Side-chain replacements in a minibinder against a DUF1801 protein

The binder covers a surface of strands, loops and part of a helix on a DUF1801 domain-containing protein from Flavobacteriales. All structures described here are computer models, and every effect on binding is predicted from them rather than measured.

Target sequence: MHILHELILKIMPDAQLWFLDGKNNEGKIISNPNIGYGLLNLHYTGGKTKAFYQIGMSANTGGISLYIMGIKDKAYLAQTFARQLGKANVSGYCIHFKSLKDLNMTVLEEIIRFGSGPK

Starting binder, 66 residues: MPFTPEERREFERWALDALDAVLSGRPPDPESERAFAEYRRMSERRPAEYGLDEHSLFNILRLLLQ

Co-folded model of the target and the binder:
């Protein structure tokens, strides 16, 4: 986790940090915790907007998930990066992998730079 | 009130431990849990400054990513 965190902050040195503990309003755990980086506005059904992170990172026992938020086309990550990224599962806004050793780090940096910019 | 540099480094340390605990299949450090309880109290007063209005945003994440 530390290496990926430092890589994200290298690209986004002034990013606002988020921590989501995975608990609902009643205090029940409904997901794993995640760390967020940066700020964007999500637009969703009913014309509502919400502030959220640009890039997210979480973990499960199977590995690490990196979330690239604000992509208008859900196929974009897979079509643009998946063939060059290495041993990872790329689906929608999510990149899941077991270890950074399995990834092309240059491509990963490109993904993070893409995620930190306007989309 | 924004985080001081020292508070930000402490936040990073505890947040990374929480994720590392899940990845390793170990329980989180009790000190980390107390620290996040304190940060949650702070975020309830100033959610926009800390970006810690995560409970409603987490539901958005469920709908969009998972």

Each mutant is made from, and compared with, the best design so far, called the reference. Residues belong to the binder unless assigned to the target.

R8F/E12L/A15R/N59Q scores below the starting design. It exchanges two charges on helix 1 for hydrophobic groups, adds another charge nearby and lengthens an amide on helix 3. Neither design has a reliable placement on the target, so contacts cannot explain the difference.

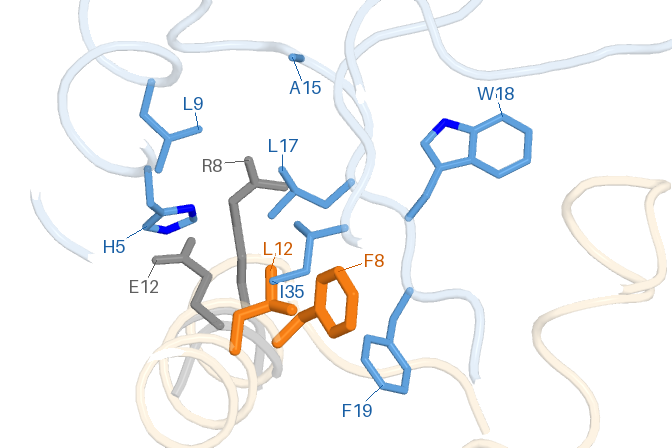
E12L and R8F near target His5, Leu17 and Phe19, with old side chains gray, new ones orange and target residues blue. In every panel, a dashed line is a polar contact in that particular model; the text goes by what most predictions agree on, which may be fewer bonds.

G51W/E54A leaves predicted affinity about the same. Adding an indole and removing a carboxylate in the loop before helix 3 still yields no defined binding mode, and the starting design is kept.

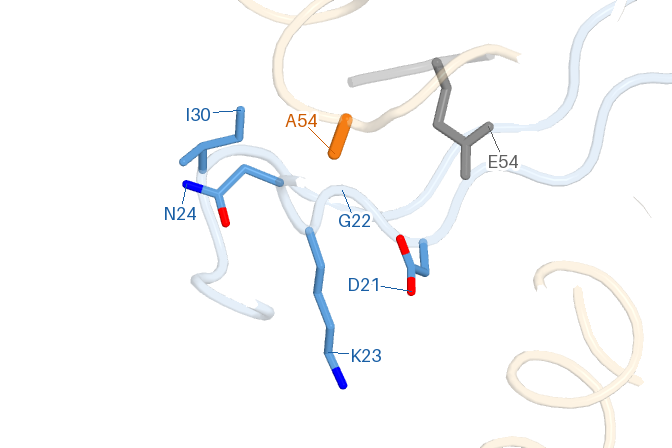
E54A near target Asp21, Lys23 and Asn24, with the old binder laid onto the new pose.

For L16Y/E54K, predicted affinity is lower. A leucine on helix 1 becomes a larger, more polar aromatic and a loop charge is reversed, but the placement remains too uncertain to interpret.

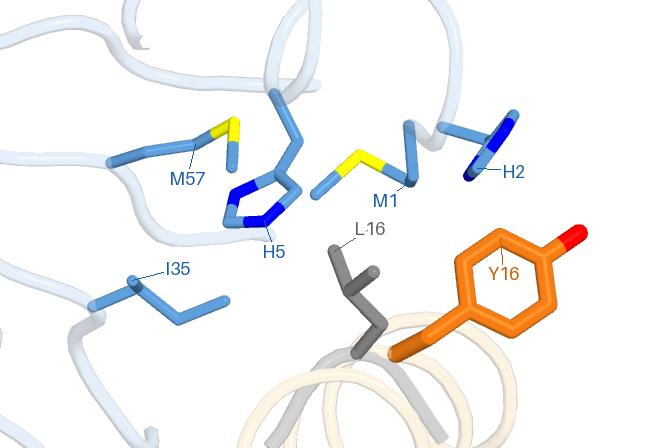
L16Y beside target Met1, His2 and His5.

E49A/N59E scores above the starting design and becomes the reference. The binder now adopts a defined position, although Ala49 in the loop only grazes target Gln16 and Glu59 on helix 3 has no persistent partner. Relocating a negative charge may help, but direct contacts do not explain the gain.

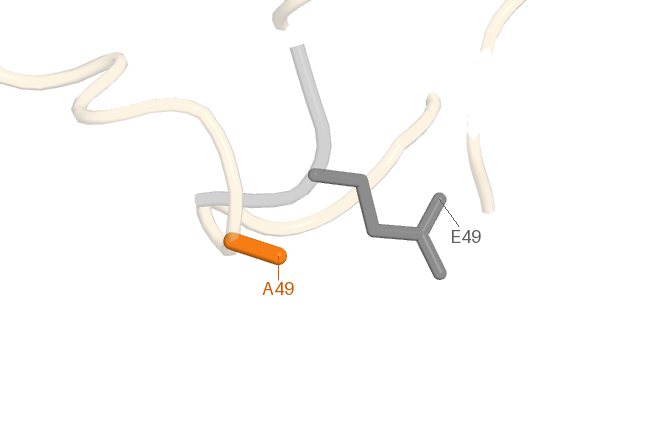
E49A, with no target residue close enough to draw.

F11Y/R40E/Y50L/F58R is predicted to destabilize the complex. In the reference, Phe11 rests on target Phe19, Arg40 pairs with target Asp21, Tyr50 makes a backbone hydrogen bond to target Gln16, and Phe58 lies against target Ile30 and Ser31. The mutant loses its defined placement. Repulsion between Glu40 and the target aspartate is one plausible cause.

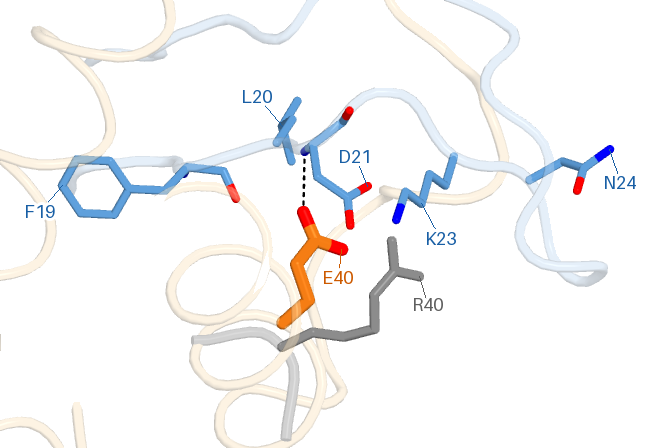
R40E near target Asp21 and Lys23.

Predicted affinity is higher for P2L/Y50F/L57P/L63R, and all four replacements are carried forward. Phe50 trades the bond to target Gln16 for packing against target Trp18. On helix 3, Pro57 meets target Tyr67 where leucine met target Phe52, and Arg63 settles against target Tyr44, which leucine only brushed. Position 2 remains without a steady partner. Elsewhere, Glu12 gains a hydrogen bond to target His5 and Tyr39 reaches target Trp18, while Ser56, Phe58 and Leu64 lose contacts. Better coverage of target aromatics may outweigh those losses.

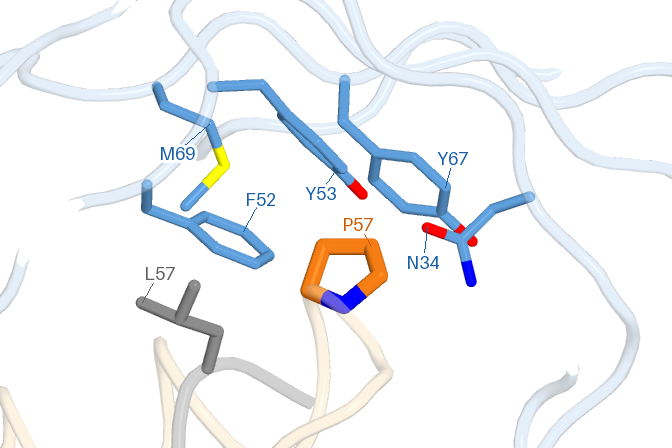
L57P near target Phe52 and Tyr67, with the old binder superposed on the new pose.

L19M/E33R/Y39F/L52M scores far below this reference and cannot be placed reliably. Leu19 on helix 1 had occupied a largely hydrophobic site formed by target Met1, Pro33, Ile35, Met57 and Ser58, whereas Leu52 was peripheral. On helix 2, Arg33 reverses the charge that paired with target Lys23, and Phe39 lacks the hydroxyl that bonded to the backbone of target Leu17. Disturbed packing and lost polar pairing could both contribute.

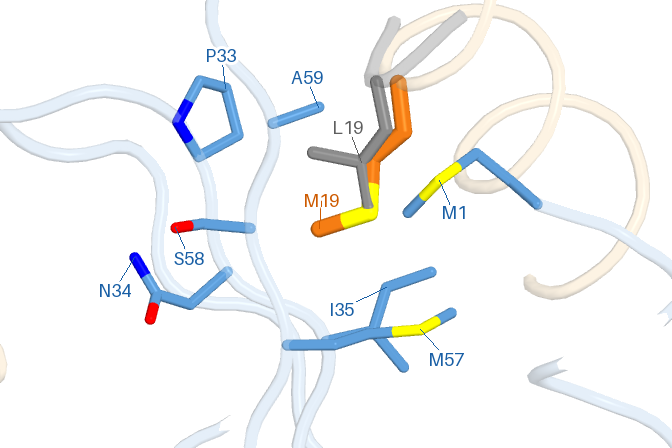
L19M among target Met1, Pro33, Ile35 and Met57.

With F36L/E54D/L61I, predicted affinity is lower. Phe36 on helix 2 spans target Phe19, Leu20, Asp21 and Pro33, but leucine retains only the first, suggesting that the broad ring matters. Ile61 meets target Phe52 instead of target Met69 and Tyr93, position 54 stays marginal, and the Glu33 salt bridge disappears.

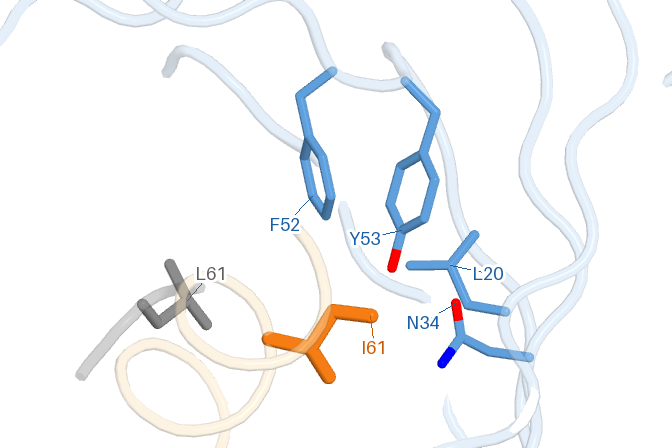
L61I near target Leu20 and Phe52, with the old binder laid onto the new pose.

F11M/Y39N/E54N scores below the reference. Met11 preserves the contact with target Phe19, and position 54 remains at the fringe. Asn39, however, loses both the tyrosine's hydrogen bond and its packing against target Trp18 and Phe19, probably because it is too short to reach.

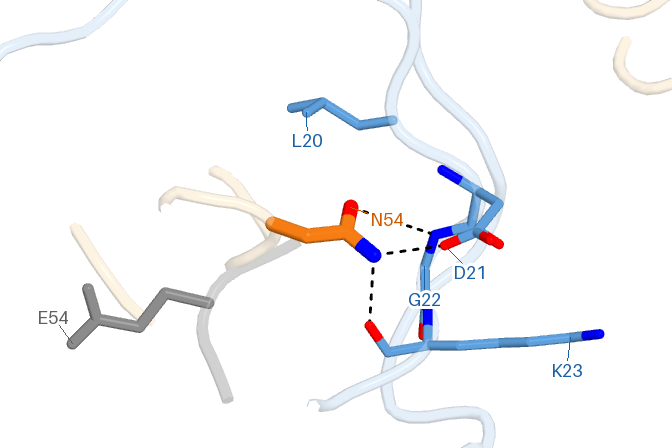
E54N near target Asp21 and Lys23, with the old binder overlaid on the new pose.

The loop mutant R46F/E54P is predicted to destabilize the complex. Position 46 has no lasting contact before or after, and Pro54 gives up light contacts with target Tyr44, Lys50 and Phe52. Proline may constrain the loop unfavorably; despite new packing elsewhere, Glu12 loses its bond to target His5.

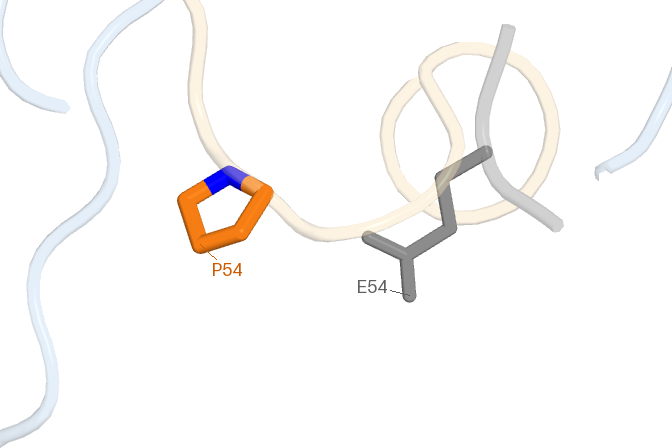
E54P, with the old binder laid onto the new pose and no target residue near enough to draw.

Predicted affinity is far lower for R8W/L19F/I60N/L65G, which has no dependable placement. Phenylalanine may overfill the Leu19 site, and tryptophan adds bulk where Arg8 only skimmed target Phe19. Helix 3 also loses the aliphatic groups that lay against target Lys50, Phe52 and Met69 (Ile60) and target Lys74 (Leu65).

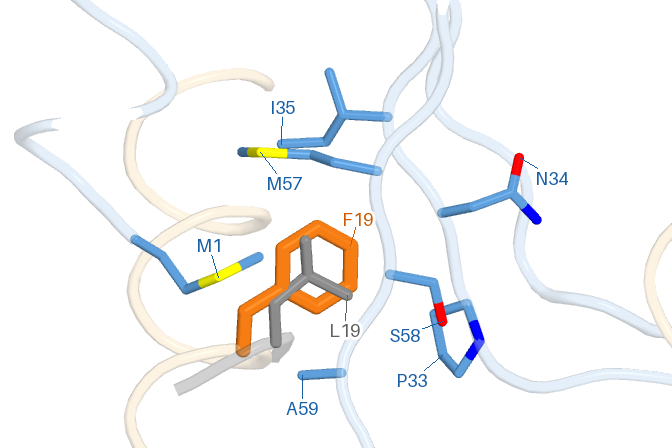
L19F among target Pro33, Ile35 and Met57.

V22A/F36N/L52E/P57A scores far below the reference, and the binder shifts. Ala22 leaves target Ala59 and Asn60 for target Pro33 and a backbone bond with target Thr61. Asn36 hydrogen-bonds to target Asp21 but no longer covers target Leu20 or Pro33. Glu52 has no stable partner, and position 57 moves from target Tyr67 to target Leu20 and Phe52. The new polar bonds may be poor compensation for the missing ring.

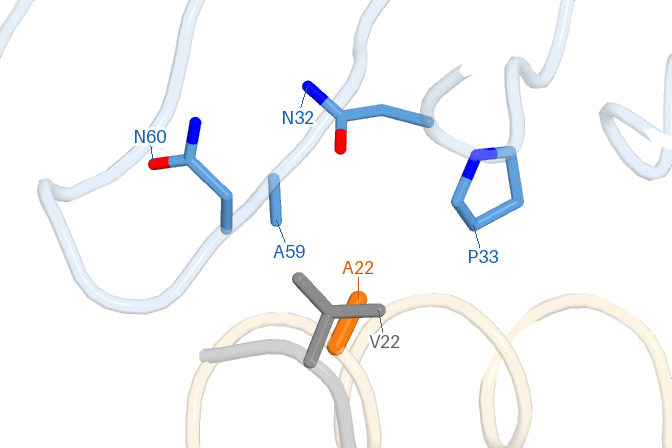
V22A near target Pro33, Ala59 and Asn60.

L52E/F58S lowers predicted affinity. Ser58 hydrogen-bonds to the backbone of target Gly22, where phenylalanine had no steady contact, while Glu52 only brushes target Asn25. Helix 1 contacts also change: Phe11 and Trp14 gain packing, but Glu12 leaves target Leu17 and Phe19, and Asp20 loses its bond to target Met1. These distant losses may outweigh the local gain.

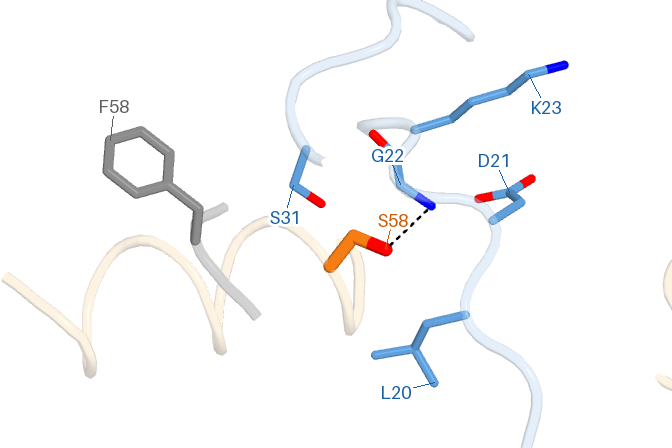
F58S near target Gly22 and Ser31, with the old binder superposed on the new pose.

R40Y/G51Y/E54D/S56L is predicted to destabilize the complex severely, and no clear binding mode remains. The three loop positions had only glancing contacts, whereas Arg40 on helix 2 held both target Asp21 and the backbone of target Lys23. Tyrosine cannot supply that salt bridge, although a bulkier loop could also be responsible.

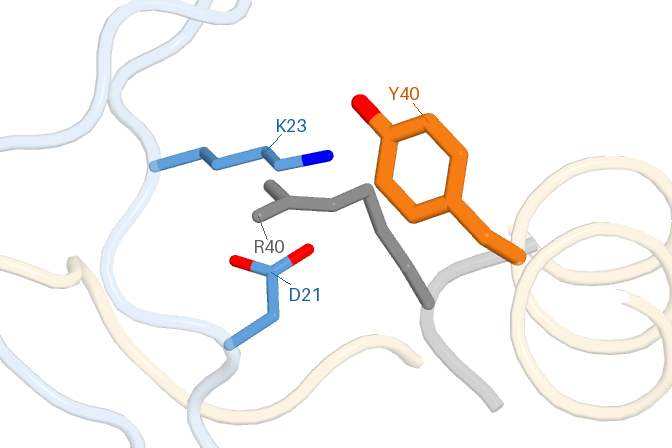
R40Y beside target Asp21 and Lys23.

For V22A/F36H/R40M/G51F, predicted affinity is far lower and the placement is unresolved. The mutant trims Val22 and enlarges a glycine near target Lys50. It also makes position 36 more polar and position 40 neutral, plausibly weakening adjacent contacts around target Asp21.

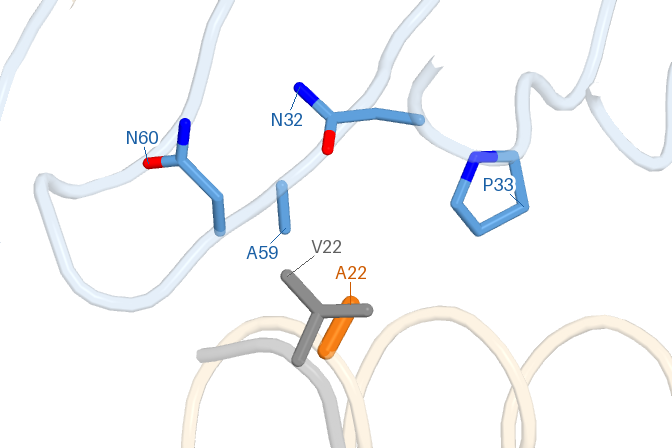
V22A with target Asn32, Pro33, Ala59 and Asn60.

V22A/F58S/I60T scores far above the reference and replaces it. Ala22 exchanges packing against target Ala59 and Asn60 for a backbone-to-backbone hydrogen bond with target Thr61, perhaps because a smaller side chain allows closer approach. Ser58 bonds to the backbone of target Gly22. Thr60 loses target Met69 but keeps target Phe52 and hydrogen-bonds to target Lys50, while Asp53 gains a salt bridge with target Lys48. V22A and F58S also occur in lower-scoring mutants, so their value may depend on context, and no replacement earns sole credit.

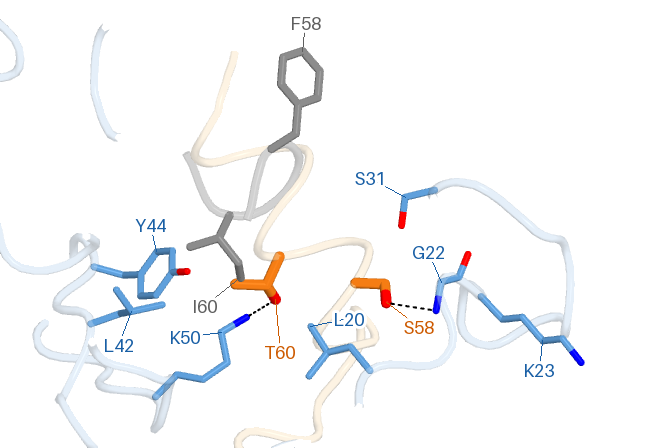
I60T and F58S near target Gly22, Tyr44 and Lys50.

This mutant is the best design overall. It carries P2L/V22A/E49A/Y50F/L57P/F58S/N59E/I60T/L63R and scores far above the start.

Final sequence: MLFTPEERREFERWALDALDAALSGRPPDPESERAFAEYRRMSERRPAAFGLDEHSPSETLRRLLQ

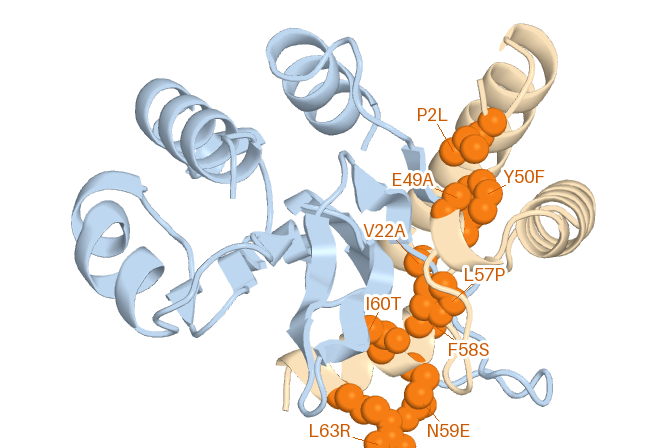
The final complex, with the target pale blue, the binder pale orange and side chains that differ from the start as orange spheres.

The predictions favor a hydrophobic interface with specific polar partners around it. Aliphatic Leu16 and Leu19 cover target Met1 and Ile35, and aromatic Phe11, Phe36 and Tyr39 gather around target Phe19. Leu61, Leu64 and Leu65 together cover target Phe52, Tyr67 and Met69. Charges are complementary, with Arg40 facing target Asp21, Glu33 facing target Lys23, and Asp53 and Glu54 facing target Lys48, while Glu12 hydrogen-bonds to target His5.

They also favor alanine at position 22 combined with small hydroxyl side chains at 58 and 60. The changes to avoid, each tested only alongside others, are replacing Leu19, removing the Phe36 ring or Tyr39 hydroxyl, reversing the Glu33 charge, and giving up the positive charge of Arg40.